Biochemist: The target is a resolvase/invertase-type recombinase catalytic domain-containing protein from Bacillota: MRRKKKTIECIEYLSVSAPLDKVDRLEDKQSKYIHEYVKNKEYMIVGTERRHGFSQNDVDRQWHQIVDKIKKKQVDGVIVANMSVITDNLIDAFVKIAQVQAAGGIIVTVDDGRLAMQLRGF

The starting antibody Fv, numbered sequentially along each chain, is: VH: QVQLVQSGAEVKKPGASVKVSCKAFGYTDLYYIIHWVRQAPGQGLEWVGWIYMYNGQTNYAQKFQGRVTMTRDTSISTAYMELSRLRSDDTAVYYCARQKTGSNYLDIWGQGTMVTVSS VL: DIQMTQSPSSVSASVGDRVTIACRASESISSNLNWYQQRPGKAPQLLIYAASGLHSGVPSRFSGSGSGTDFTLTINSLQPEDFATYYCQQYYTKYYTFGGGTKLEIK

In silico complex, binder last:
């Protein structure tokens, strides 16, 4: 009988739309929200990435870095509050979800739970 | 004012175990990680592992897997590191250090605990 | 584990000098790198986070740069209190590692 991994190791990604003088505090609150969600679940937060109020280009770069960690099997997945904190473009949201899944990873949003998307026809 | 205060120096024989404590003051929630980092005399810093104060999850450096146990007592805001089957090359200053959730750095450090392992 | 190599292992410099300390990762760590200062007999203190972010209360003469595998810490006008050992540290993987340290000595 093969021993089964009991935890899913994830990067939390923190991003808020807020004035720069409030971003750090609101991202801290978002982190607590994510950590409360995972409290009694199979997820373990092993790292954090923060937008720090930066541009969408910076978000896209940070996302690629997370996907690269997943490809290299450094982590199993990524957790966010919801996809709208990452992008306001629905197609871009689906692309970002697909990037994680194509890397063999798991993507979780606190608002919607673990996402499972079929990539066929998408 | 957030502060980490560690237990006093320990002298141990090879084969024994040591348990070092790290008490947090001035920090009223549990959303932080306590890291343990050691430094042998005249040497650099070596990461041992961490414990998340909120839920007790741990993550150990591969070198220490099987010899280190990290625990916490949330009622007194205290983290513990126990290292077993001590050998002379475990002689070091053992630091605890805080990582606030949502960050990836160690911004508050304890004063260090000297652990000496000698025959 | 990711190996972090610091160079030089020690450096001597005069007050007012510009000093640069290098840190190299054995594989790309993006910008997942911190710098710490350790004065003799003291615990380490955070200087720089995420390769280039200046920690609160750290003098502006300190700066960090780099990404990927090559990183630098720069002190633009060395002060007597900067006599210390400096460590880089990666958090790209779940197994953190420190560089071997660079000891800064005042001439």
């Amino acid at each position: 009988m093969r021993r089964k991994k009991k935890t899913i190791e994830c990067i939390e990604y923190l991003s808020v739309s807020a004035p720069l003088d409030k971003v750090d505090r609101l991202e801290d609150k978002q982190s607590k929200y994510i950590h409360e969600y995972v409290k009694n679940k199979e997820y373990m937060i092993v790292g954090t990435e923060r937008r720090h109020g930066f541009s969408q280009n910076d978000v896209d770069r940070q996302w690629h870095q997370i996907v690269d960690k997943i490809k290299k099997k450094q982590v199993d997945g990524v957790i966010v509050a919801n996809m709208s904190v990452i992008t306001d473009n629905l197609i871009d949201a689906f692309v970002k979800i697909a990037q994680v899944q194509a890397a063999g990873g798991i993507i979780v949003t606190v608002d919607d739970g673990r996402l499972a998307m079929q990539l066929r026809g998408f | 004012q957030v502060q980490l205060v560690q237990s006093g120096a320990e002298v141990k024989k090879p084969g024994a175990s040591v348990k070092v404590s790290c008490k947090a003051f001035g920090y009223t929630d549990l959303y932080y990680i306590i890291h343990w980092v050691r430094q042998a005399p005249g040497q650099g810093l070596e990461w041992v592992g961490w414990i998340y104060m909120y839920n007790g999850q741990t993550n150990y450096a591969q070198k220490f897997q099987g010899r280190v146990t990290m625990t916490r007592d949330t009622s007194i805001s205290t983290a513990y590191m126990e290292l077993s089957r001590l050998r002379s090359d475990d002689t070091a200053v053992y630091y605890c250090a805080r990582q606030k959730t949502g960050s990836n750095y160690l911004d508050i450090w304890g004063q260090g605990t000297m652990v000496t392992v000698s025959s | 584990d990711i190996q972090m190599t610091q160079s030089p292992s020690s450096v001597s410099a005069s007050v007012g000098d510009r000093v640069t300390i290098a840190c190299r990762a054995s594989e790309s760590i993006s910008s997942n790198l911190n710098w710490y200062q350790q004065r003799p007999g003291k615990a380490p203190q955070l200087l720089i986070y995420a390769a280039s972010g200046l920690h609160s209360g750290v003098p502006s003469r300190f700066s960090g740069s780099g990404s990927g595998t090559d990183f630098t810490l720069t002190i633009n006008s060395l002060q007597p209190e900067d006599f210390a050992t400096y460590y880089c540290q990666q958090y790209y993987t779940k197994y953190y590692t420190f560089g071997g340290g660079t000891k800064l000595e005042i001439k």

Structural biologist: All structures and outcomes here come from comparing computed predictions, and none is measured.

Biochemist: True or false: VL N32K changes binding very little.

Structural biologist: False; predicted binding deteriorates. In CDR-L1, VL Asn32 hydrogen-bonds to the target's Glu49 and Lys69. A small neutral amide can serve both an acid and a base, whereas lysine might repel Lys69. That is only an inference, since the variant cannot be placed reliably on the target.

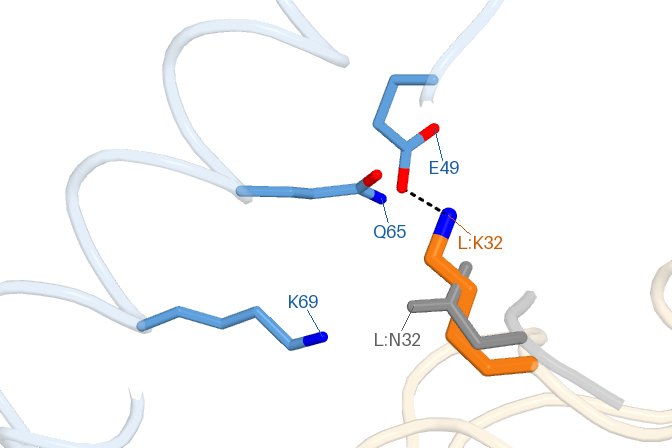
VL N32K, with the old side chain in gray, the new one in orange, and target Glu49, Gln65 and Lys69 in blue. Throughout, dashed lines are the polar contacts of just the one model drawn; some don't hold up in repeat predictions, and the text doesn't count them.

Biochemist: Suppose VL Y92H is introduced instead. What happens to binding?

Structural biologist: It is predicted to weaken. VL Tyr92, in CDR-L3, hydrogen-bonds to target Asp68 and rests against Lys69. The shorter histidine may be unable to do both, though its binding geometry is too uncertain to tell.

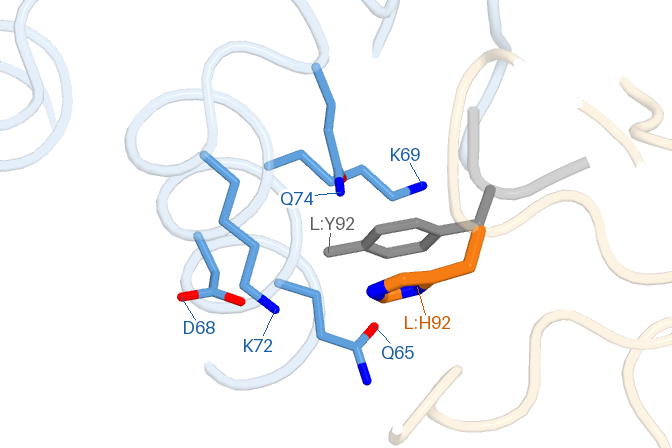
VL Y92H, with target residues including Asp68, Lys69 and Lys72.

Biochemist: With VL K94S, would the antibody hold on more firmly?

Structural biologist: No, less firmly, by prediction. VL Lys94 of CDR-L3 lies against target Glu9 and forms a salt bridge with it. The variant yields no trustworthy pose, but serine lacks both the reach and the charge for that pairing. The starting design remains the parent.

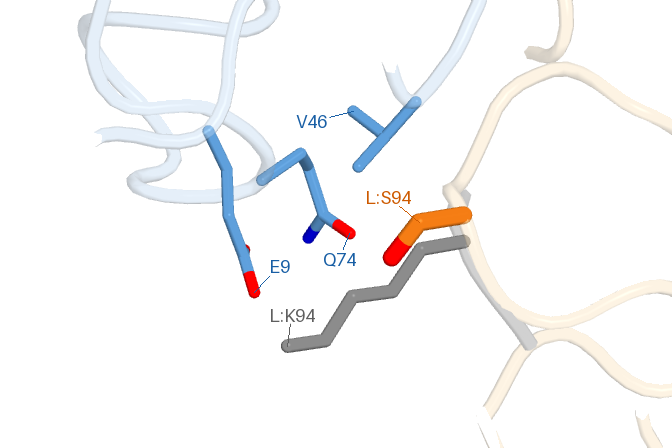
VL K94S laid onto the parent's pose, beside target Glu9, Val46 and Gln74.

Biochemist: Is VH T101V expected to increase affinity?

Structural biologist: Yes, an increase is expected. Both side chains at this CDR-H3 position sit against target His35. Valine keeps threonine's branched shape but trades a hydroxyl for a methyl, which probably suits a packing role.

Elsewhere, VH Tyr54 gains a hydrogen bond to target Lys39, VH Gln57 gains one to the backbone of target Tyr43, and VH Asn59 meets target Met44. The salt bridge from VH Lys100 to target Asp28 goes, as does the packing of VL Ser30 against target Gln65. The mutation is carried forward.

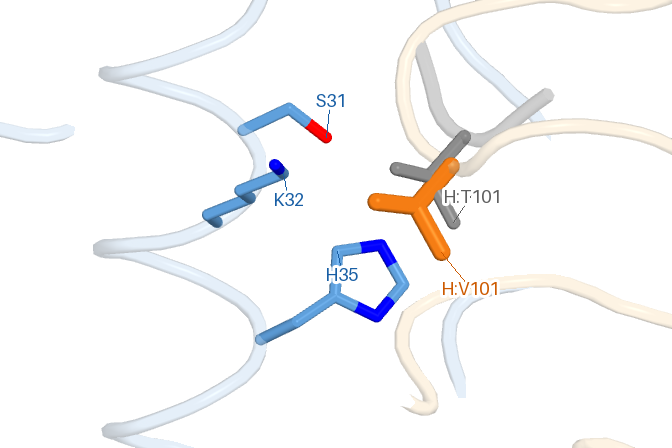
VH T101V beside target Ser31, Lys32 and His35.

Biochemist: Does VH I33Y reduce affinity relative to this new parent?

Structural biologist: No, it greatly raises predicted affinity. VH Ile33, in CDR-H1, has no consistent contact with the target, while tyrosine hydrogen-bonds to the backbone of target Ile45. Its longer, rigid side chain seems to deliver a hydroxyl across a gap that isoleucine cannot span. The newly acquired VH Tyr54 bond and VH Asn59 contact disappear, apparently at an affordable cost. VH Tyr33 joins the parent.

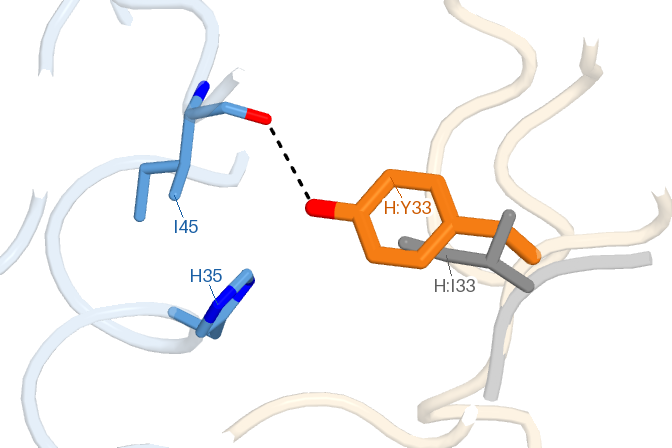
VH I33Y beside target His35 and Ile45.

Biochemist: Gain, loss or no change from VH Y52L?

Structural biologist: A predicted gain. VH Tyr52, in CDR-H2, hydrogen-bonds to target His35 and packs against it, whereas leucine only grazes it. However, VH Tyr54 takes over both interactions, and VH Trp50 now reaches target Val46. The smaller residue may let its neighbours settle more favorably, so this mutation is kept too.

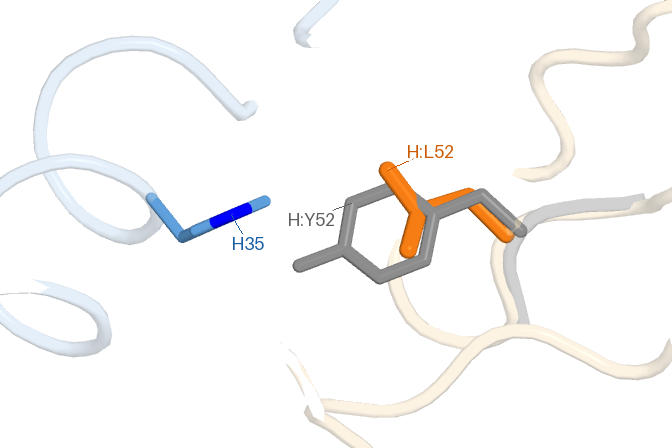
VH Y52L beside target His35.

Biochemist: True or false: VH G102S makes little difference to the parent's binding.

Structural biologist: False; modelled binding deteriorates sharply. The backbone of VH Gly102, in CDR-H3, hydrogen-bonds to target Ser31 and Arg50. Serine instead touches and hydrogen-bonds to target Asp28. VH Lys100 recovers its salt bridge, and the VH Val101 backbone bonds to target Ser31 and Thr48.

But other loops suffer: VH Tyr33 loses its bond to target Ile45, VH Trp50 leaves target Val46, and VH Asn55 loses a bond to the backbone of target Lys39. Even a small side chain here appears to shift the wider fit.

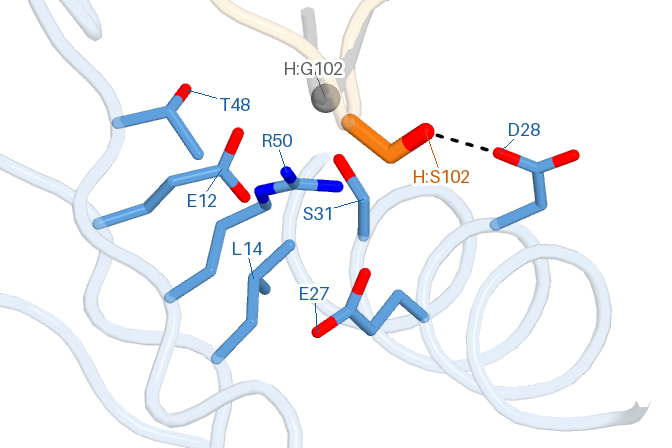
VH G102S, with target residues including Asp28, Ser31, Thr48 and Arg50.

Biochemist: Suppose the next step introduces VL T93I. How does binding respond?

Structural biologist: It is expected to weaken. VL Thr93, in CDR-L3, only brushes target Gln74, while isoleucine nestles against target Ile11, Lys69 and Val75. VH Asn59 also meets target Met44, and VL Lys94 forms a backbone-to-backbone bond with target Val46. In exchange, VH Trp50 loses Val46, and the VL Tyr92 backbone loses its bond to target Lys69. The added packing may displace more valuable interactions, and threonine stays.

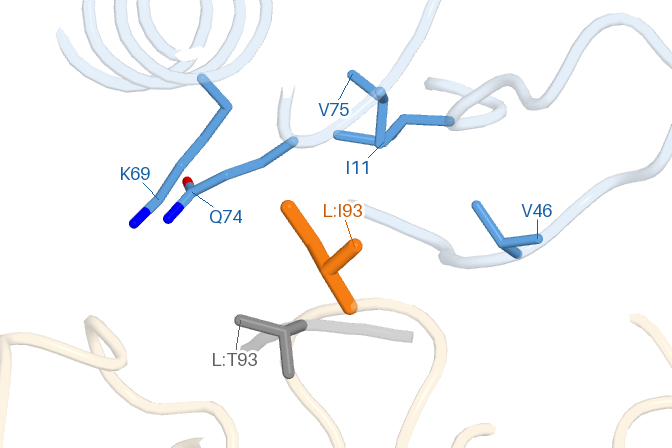
VL T93I among target Ile11, Val46, Lys69, Gln74 and Val75.

Biochemist: Would VH T58F give a firmer hold?

Structural biologist: No, the predicted hold is about as firm as before. Threonine and phenylalanine both merely skim target Met44 from this CDR-H2 position, so the ring seems to have little to engage. The parent is unchanged.

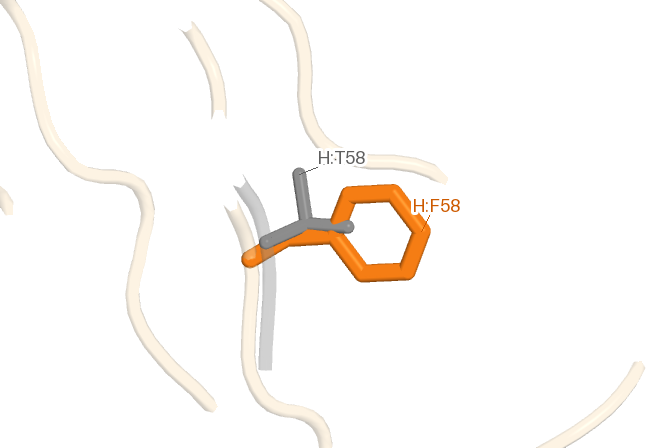
VH T58F, with no target residue close enough to be drawn.

Biochemist: Should we expect higher affinity from VH S103D?

Structural biologist: No; essentially no change is expected. VH Ser103, in CDR-H3, has only glancing contact with target Thr48. Aspartate forms a salt bridge with target Arg50 but also approaches the negatively charged target Asp28. Attraction and repulsion plausibly cancel, and serine is retained.

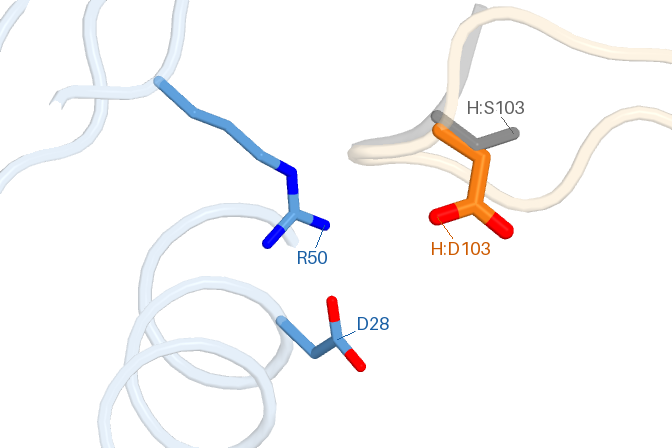
VH S103D beside target Asp28 and Arg50.

Biochemist: Does VH N55I reduce affinity?

Structural biologist: Yes, computed affinity falls steeply. VH Asn55, in CDR-H2, hydrogen-bonds to the backbone of target Lys39. Isoleucine leans on that residue, but its side chain cannot make the bond, and VH Trp50 loses target Val46 as well. Nonpolar contact looks a poor substitute for the amide here.

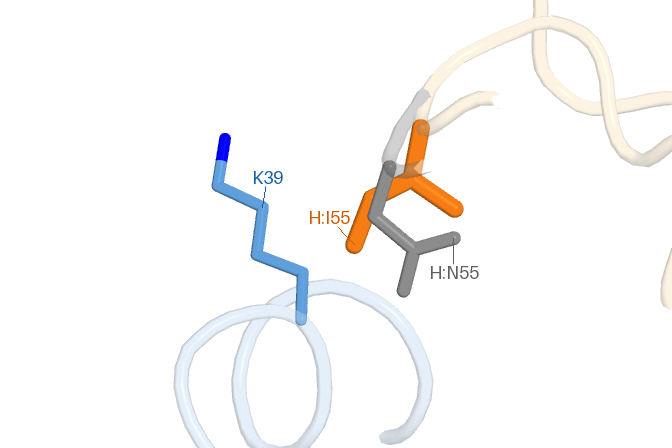
VH N55I beside target Lys39.

Biochemist: Gain, loss or no change from VH N104D?

Structural biologist: A predicted loss. VH Asn104, in CDR-H3, hydrogen-bonds to the backbone of target Thr48, while aspartate just reaches target Arg50. Asparagine can donate a hydrogen bond and charged aspartate cannot, which may explain why such similar shapes differ. The VH Trp50 contact with target Val46 and the VH Asn55 bond to target Lys39 also go.

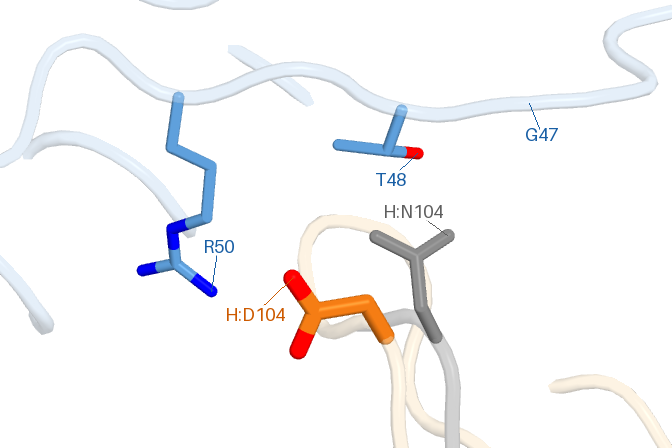
VH N104D beside target Gly47, Thr48 and Arg50.

Biochemist: True or false: VH G102H leaves binding much as it is.

Structural biologist: False; predicted binding is far weaker. Histidine keeps glycine's backbone bond to target Arg50, hydrogen-bonds to target Asp24 and Asp28, and packs against both and Glu27. The bond to target Ser31 passes to the VH Val101 backbone, and VH Tyr54 bonds to the backbone of target His35. Yet VH Tyr33, Trp50 and Asn55 lose the same contacts as with serine. That shared pattern suggests the fit depends on glycine's small size or backbone freedom.

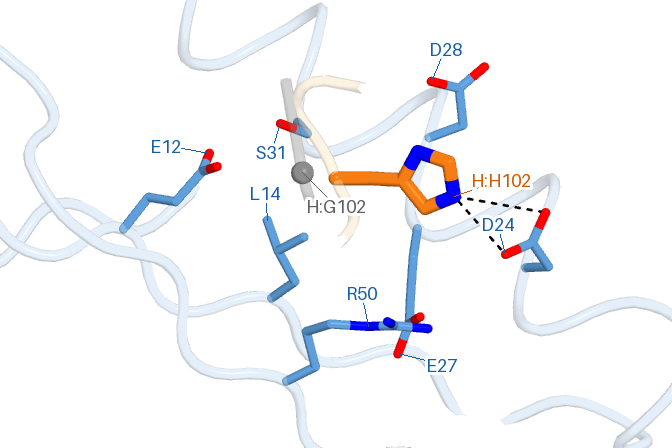
VH G102H, with target residues including Asp24, Glu27, Asp28, Ser31 and Arg50.

Biochemist: Suppose the parent receives VH D29E. What happens then?

Structural biologist: Little change in binding is predicted. Either acid at this CDR-H1 position forms a salt bridge with target Lys32, whose flexible side chain presumably accommodates the difference in length. Aspartate stays.

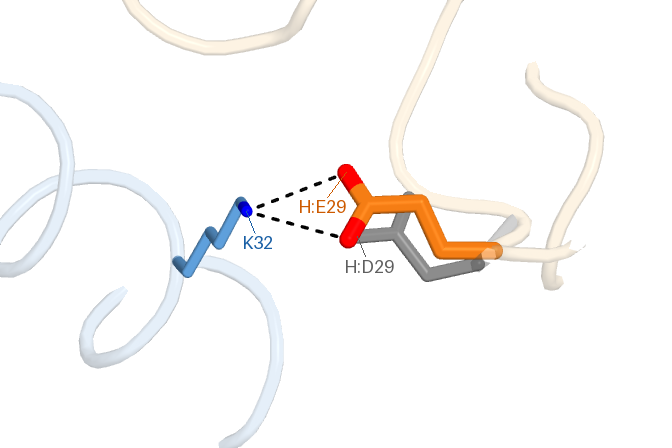
VH D29E beside target Lys32.

Biochemist: Which design ranks best overall?

Structural biologist: The one combining VH T101V, I33Y and Y52L, which is predicted to bind far better than the start and has a confidently modelled interface: VH: QVQLVQSGAEVKKPGASVKVSCKAFGYTDLYYYIHWVRQAPGQGLEWVGWILMYNGQTNYAQKFQGRVTMTRDTSISTAYMELSRLRSDDTAVYYCARQKVGSNYLDIWGQGTMVTVSS VL: DIQMTQSPSSVSASVGDRVTIACRASESISSNLNWYQQRPGKAPQLLIYAASGLHSGVPSRFSGSGSGTDFTLTINSLQPEDFATYYCQQYYTKYYTFGGGTKLEIK

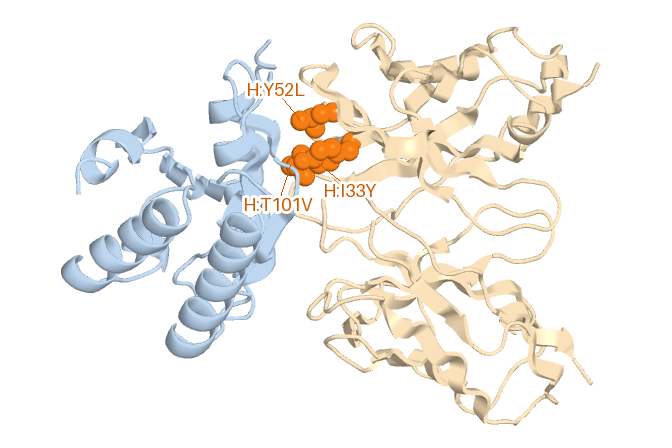
The whole final complex, with the target in pale blue, the binder in pale orange, and side chains that differ from the start as orange spheres.

Biochemist: So what does this target want from a binder?

Structural biologist: The predictions favor aromatic and compact nonpolar side chains around His35 on the target's helix, supplied by VH Tyr31, Tyr33, Tyr54 and Val101. In that setting, leucine is preferred to tyrosine at VH position 52. They also favor polar groups that reach the target's backbone: VH Tyr33 to Ile45, VH Asn55 to Lys39, VH Gln57 to Tyr43 and VH Asn104 to Thr48.

The large ring of VH Trp50 covers target Met44 and Val46, and VL Tyr92 lies against target Lys69. Charges are matched by VL Lys94 opposite target Glu9, and by either acid at VH position 29 opposite target Lys32.

The predictions argue most strongly against replacing VH Gly102 or putting isoleucine in place of VH Asn55. They also disfavor aspartate for VH Asn104, lysine for VL Asn32, histidine for VL Tyr92, isoleucine for VL Thr93 and serine for VL Lys94. A new contact here has to be weighed against what the other loops give up to make room for it.